Side-chain replacements in an antibody Fv against a UPF0033 domain-containing protein

The target was a UPF0033 domain-containing protein.

Target sequence: MIEKGMKADVKLDCFGLLCPMPIVQTAKKIKEMKIGEVLEVISTDEGIREDMPAWCRQTGQEYLGLEEEGETIKVYVRKVKD

Starting Fv, numbered sequentially along each chain: VH: QVQLQESGPGLVKPSETLSLTCTVSGFSIDRGAWHWVRQAPGKGLEWLGVIDTQGYTFYNTPFTSRLTISVDTSKNQFSLKLSSVTAADTAVYYCARARGRALSHWGQGTLVTVSS VL: EIVLTQSPDFQSVTPKEKVTITCRASQSVRNYLHWYQQKPDQSPKLLIKHASTLESGIPSRFSGSGSGTDFTLTINSLEAEDAATYYCQQTYEFPYTFGQGTKLEIK

All structures and binding changes came from a computational model of the interface and were not measured.

The first design replaced heavy-chain R31, which lay against target F15, with phenylalanine. R31F was predicted to be unfavorable for binding. The new ring still touched target F15, but heavy-chain Q54 lost its hydrogen bond to target Q25, suggesting that an aromatic contact could not stand in for arginine. The starting Fv remained the working design.

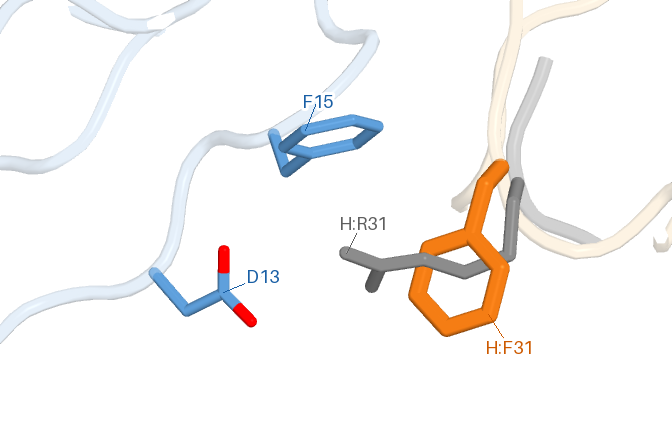
Heavy-chain R31F beside target D13 and F15, with the old side chain gray, the new one orange and target residues blue. Throughout, dashed lines are the polar contacts of just the one model drawn; some don't hold up in repeat predictions, and the text doesn't count them.

Heavy-chain G100A added a methyl group in CDR-H3, where the glycine grazed target L18 and T44. According to the structural model, it greatly decreased binding, and it was dropped. The Fv could no longer be placed reliably on the target. The loop may have needed the small size or backbone freedom of glycine.

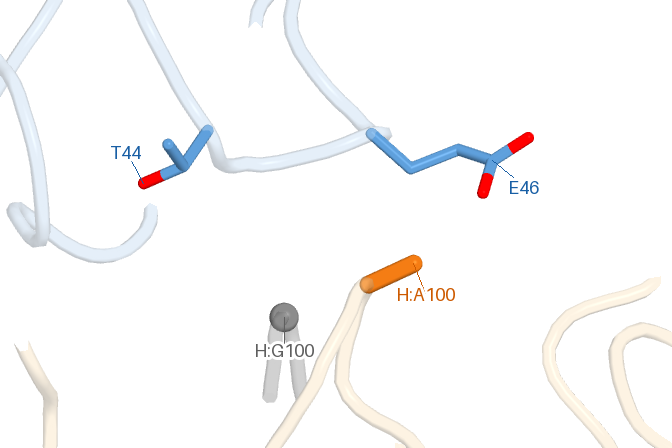
Heavy-chain G100A near target T44 and E46.

The next design combined heavy-chain R99K and R101N. R99 had lightly touched target E71, while R101 formed a salt bridge with target D45. With this pair, the Fv was expected to bind less tightly, so both arginines were kept. No dependable binding geometry emerged. Loss of the charge facing target D45 was a plausible cause, although the replacements were not separated.

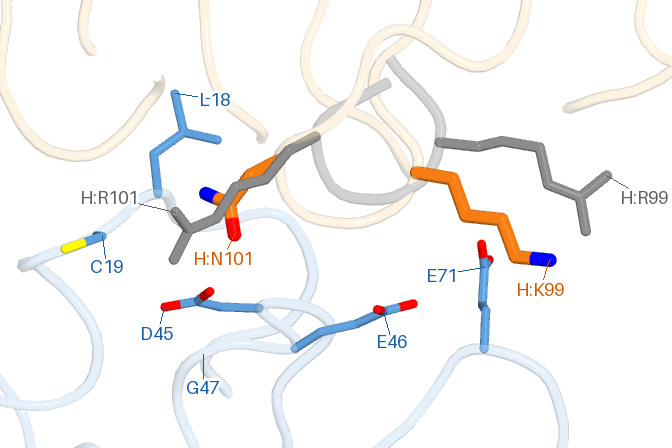
Heavy-chain R99K and R101N with target D45, E46 and E71.

Heavy-chain Y56L and light-chain Y32A replaced two tyrosines. The first rested on target M21, and the second contacted target E46 and G47, hydrogen bonding to the G47 backbone. The combination was computed to be highly unfavorable for binding and was discarded. The resulting complex was too uncertain to interpret, but alanine could supply neither the ring surface nor the hydroxyl of light-chain Y32, which may have contributed.

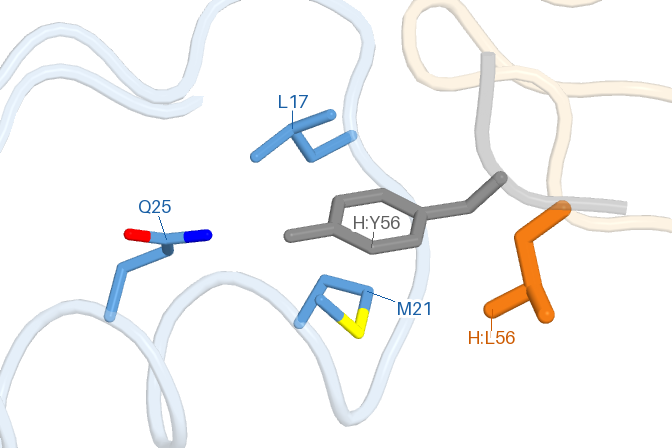
Heavy-chain Y56L with target L17, M21 and Q25.

Heavy-chain F58W enlarged a CDR-H2 ring lying against target M21, while light-chain R30K altered a CDR-L1 residue that packed and formed a salt bridge with target E50. In the model, the pair increased binding, and it entered the working design. The tryptophan reached target L18 as well as M21, and the lysine preserved the salt bridge. Broader coverage of the hydrophobic patch was a likely benefit, though neither replacement was tested alone.

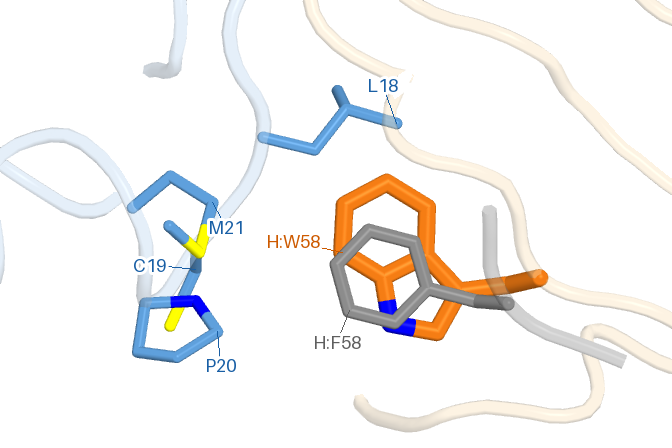
Heavy-chain F58W with target L18, C19, P20 and M21.

Tyrosines were then introduced through heavy-chain A33Y and R101Y. A33 had brushed target G16 and L18, and R101 held its salt bridge to target D45 and a backbone hydrogen bond to target E46. This Fv was expected to bind far less tightly and was set aside. Its position on the target was unresolved. Crowding at the alanine site, loss of the arginine charge, or both could have been responsible.

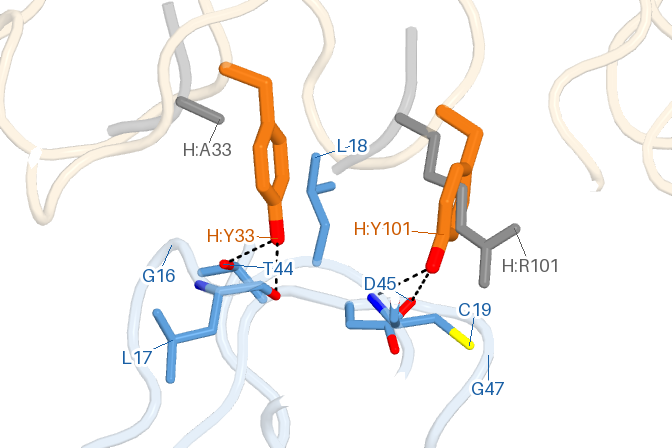
Heavy-chain A33Y and R101Y with target G16, L18 and D45.

Heavy-chain Y56N and R99Q substituted amides for the ring on target M21 and for an arginine that now formed a salt bridge with target E71. Together they were predicted to be roughly neutral for binding and were not adopted. Each amide still touched the same target residue, although the salt bridge was gone, and heavy-chain A33 gained contact with target L18. Neither the ring nor that charge pair appeared essential.

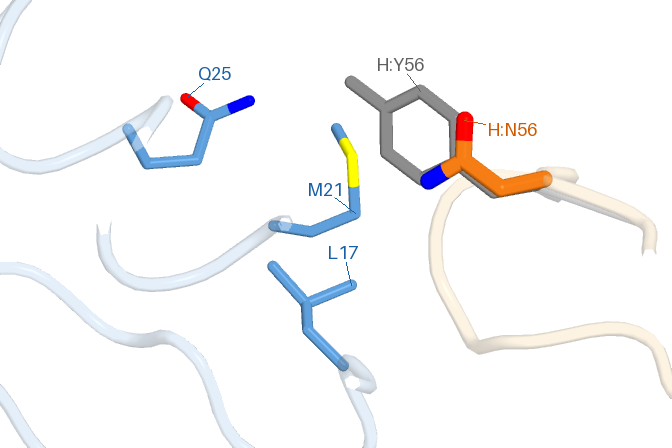
Heavy-chain Y56N with target L17, M21 and Q25.

Heavy-chain Y56N was next made alone, again removing the ring from target M21. According to the model, it left binding essentially unaffected, and the working design kept tyrosine. Asparagine maintained the contact, and heavy-chain A33 again settled against target L18, perhaps offsetting the smaller side chain. Comparison with the preceding design implied that heavy-chain R99Q had also mattered little.

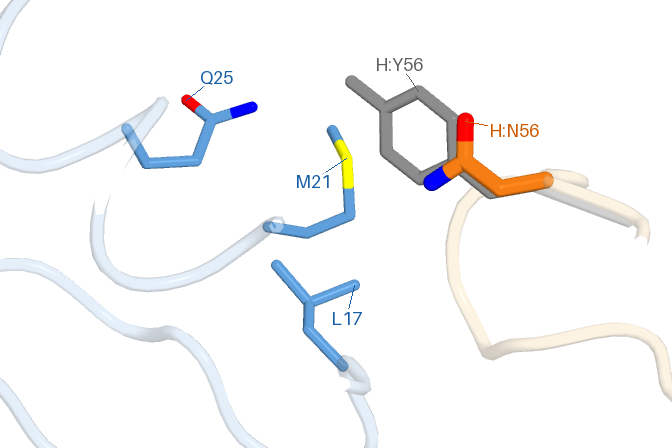
Heavy-chain Y56N alone, beside target L17, M21 and Q25.

Heavy-chain R101Y and light-chain K30E changed the salt-bridge partners of target D45 and E50, respectively. With these replacements, the Fv was expected to bind much less tightly, and neither was retained. The model gave no trustworthy arrangement of the complex. Removing one positive charge and reversing another probably suited this acidic surface poorly.

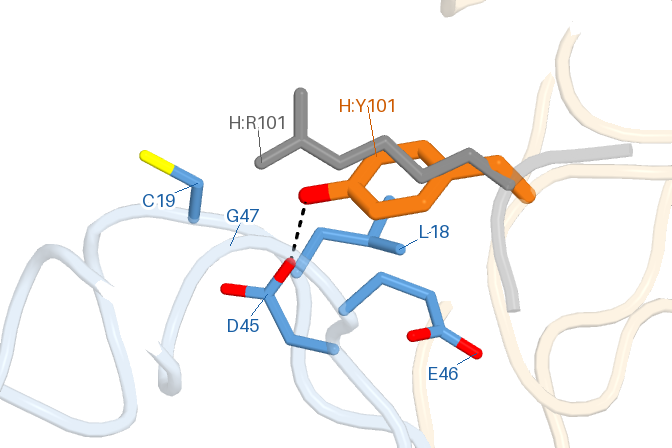
Heavy-chain R101Y with target D45, E46 and G47.

Heavy-chain A102I enlarged a CDR-H3 residue that had no consistent contact with the target. It was predicted to be favorable for binding and joined the working design. The isoleucine only grazed target E46, but neighboring heavy-chain R101 now packed against target D45 and E46. The branched side chain may have helped by holding that arginine against the acidic residues.

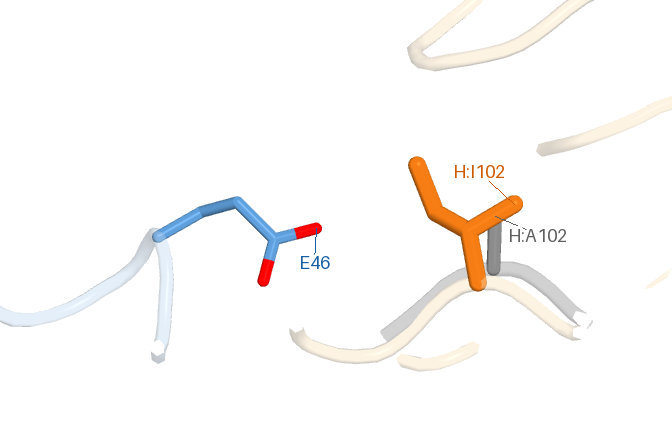
Heavy-chain A102I beside target E46.

Heavy-chain S28P in CDR-H1 and L103A in CDR-H3 altered two residues that did not regularly reach the target. The model indicated increased binding, and both were carried forward. Neither new residue made a lasting target contact, although light-chain Y32 regained packing against target E46. An effect on loop shape was possible, but the contacts did not establish a cause or show which replacement mattered.

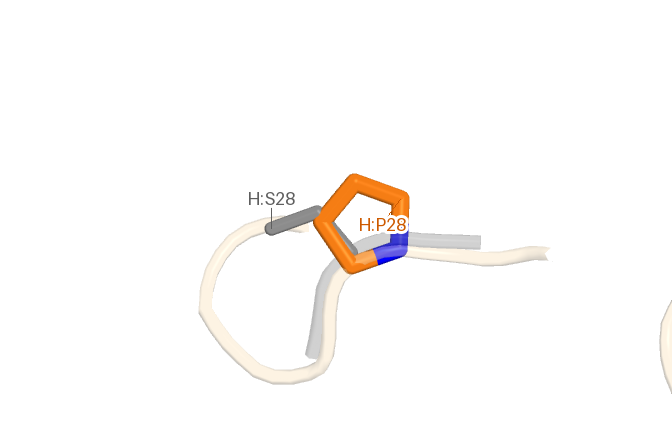
Heavy-chain S28P, with no target residue close enough to be drawn.

Heavy-chain D52R placed a long, positive side chain where a short, acidic one in CDR-H2 lay against target L17. The Fv was expected to bind far less tightly, and aspartate was kept. No reliable bound structure was obtained. Arginine was probably too bulky or wrongly charged for this site, despite the acidic residues elsewhere on the target.

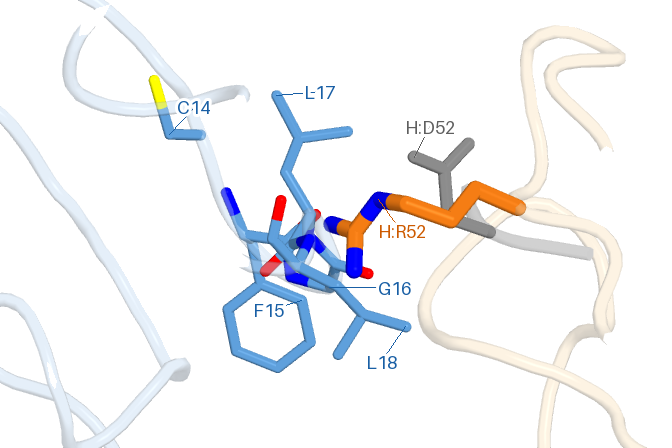
Heavy-chain D52R laid onto the earlier design's pose, with target F15, G16, L17 and L18.

Heavy-chain V50L and R99G changed a valine that contacted target L18 and an arginine that by then only brushed target E71. The pair was computed to be unfavorable for binding and was dropped. Leucine still met target L18, but heavy-chain W58 no longer did, and the glycine made no persistent contact. The larger leucine may have displaced the tryptophan, or glycine may have loosened CDR-H3.

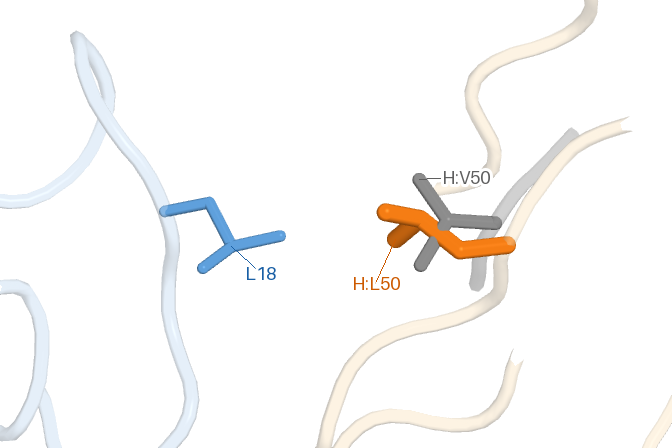
Heavy-chain V50L beside target L18.

Heavy-chain R31T was combined with heavy-chain Y56F. At this stage R31 formed a salt bridge with target D13 besides touching F15, and Y56 rested on target M21. According to the model, the pair sharply decreased binding, leaving the working design unchanged. Phenylalanine kept the M21 contact, whereas threonine scarcely reached F15. Because heavy-chain position 56 had tolerated asparagine, shortening the arginine was the more likely cause.

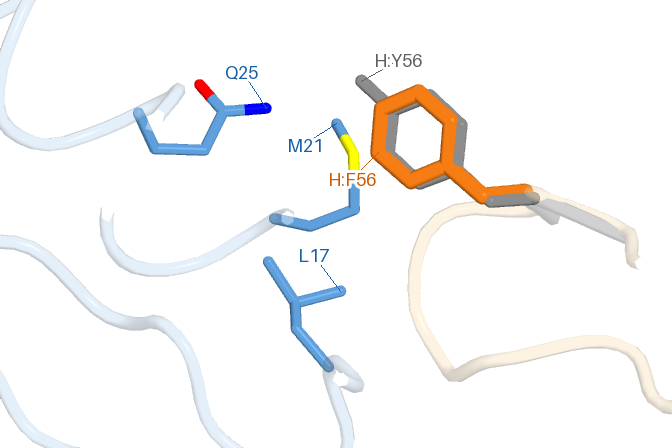
Heavy-chain Y56F with target L17, M21 and Q25.

Heavy-chain D52I and R101N replaced the aspartate against target L17 and the arginine engaging target D45 and E46. Much weaker binding was expected, and the design was discarded. The Fv had no well-defined placement. Every earlier design altering either position had also fared worse, so a poor fit near target L17 and the lost charge were both plausible contributors.

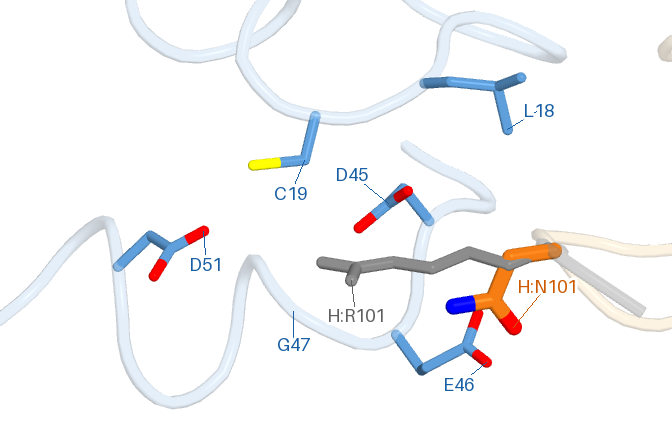
Heavy-chain R101N laid onto the earlier design's pose, with target D45, E46 and D51.

Heavy-chain R31H and Y56N changed the arginine contacting target D13 and F15 and the tyrosine on target M21. They were predicted to be unfavorable for binding and were not kept. The F15 and M21 contacts survived, but the D13 salt bridge did not. Heavy-chain A33 gained contact with target L18, and heavy-chain R99 took over from R97 in pairing with target E71. Since Y56N had been neutral earlier, the loss probably arose from the shorter, largely uncharged histidine.

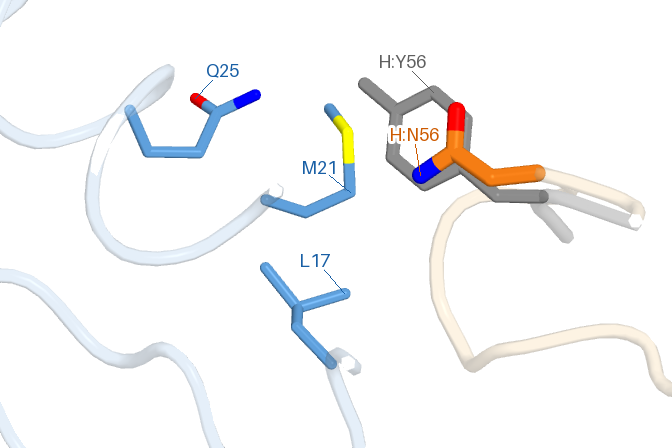
Heavy-chain Y56N near target L17, M21 and Q25.

Heavy-chain I29V and G32A modified two CDR-H1 residues without stable target contacts. According to the model, they increased binding, and both entered the working design. Neither engaged the target directly. Heavy-chain R99 replaced R97 as the salt-bridge partner of target E71, and heavy-chain R31 lost its bridge to target D13. These contacts did not explain the gain, which may have reflected a better-supported loop conformation.

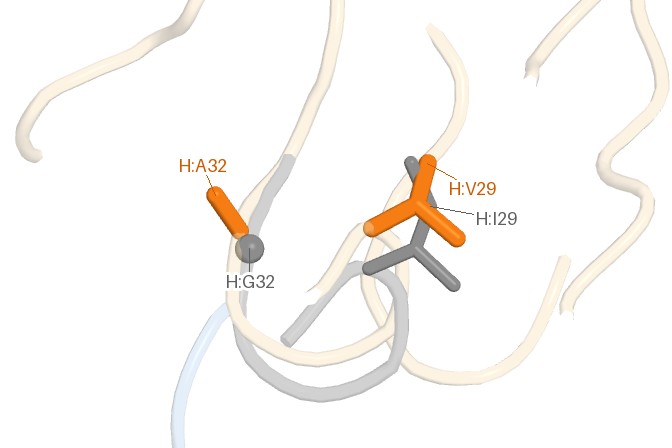
Heavy-chain I29V and G32A, with no target residue close enough to be drawn.

This design was the best overall, with a confidently modelled interface and far better predicted binding than the starting Fv. It carried heavy-chain S28P, I29V, G32A, F58W, A102I and L103A, together with light-chain R30K.

Final sequence: VH: QVQLQESGPGLVKPSETLSLTCTVSGFPVDRAAWHWVRQAPGKGLEWLGVIDTQGYTWYNTPFTSRLTISVDTSKNQFSLKLSSVTAADTAVYYCARARGRIASHWGQGTLVTVSS VL: EIVLTQSPDFQSVTPKEKVTITCRASQSVKNYLHWYQQKPDQSPKLLIKHASTLESGIPSRFSGSGSGTDFTLTINSLEAEDAATYYCQQTYEFPYTFGQGTKLEIK

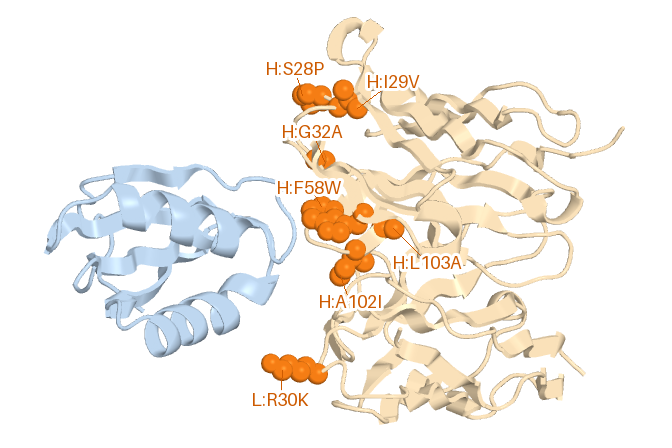
The whole final complex, with the target pale blue, the Fv pale orange and side chains that differ from the start shown as orange spheres.

Overall, the predictions favored a binder that covered the hydrophobic stretch from target F15 to M21 and offered positive charges to the nearby acidic surface. The hydrophobic side was best served by heavy-chain R31 against target F15, the short heavy-chain D52 against L17, and heavy-chain V50 and W58 around L18 and M21. Heavy-chain T53 and Q54 supplied hydrogen bonds and light-chain F94 and H50 added packing, but these were never varied. On the acidic side, the preferred designs kept heavy-chain R101 at target D45, a basic residue at light-chain position 30 facing target E50, and the ring of light-chain Y32 on target E46. Heavy-chain positions 56 and 99 tolerated amides, and several predicted gains came from CDR-H1 and CDR-H3 residues with little or no target contact.

The predictions disfavored phenylalanine at heavy-chain position 31, arginine at 52 and even a methyl group at 100. Less directly, the paired replacements argued against shortening heavy-chain R31, enlarging heavy-chain A33 or V50, truncating light-chain Y32, and removing the positive charges that faced target D45 and E50.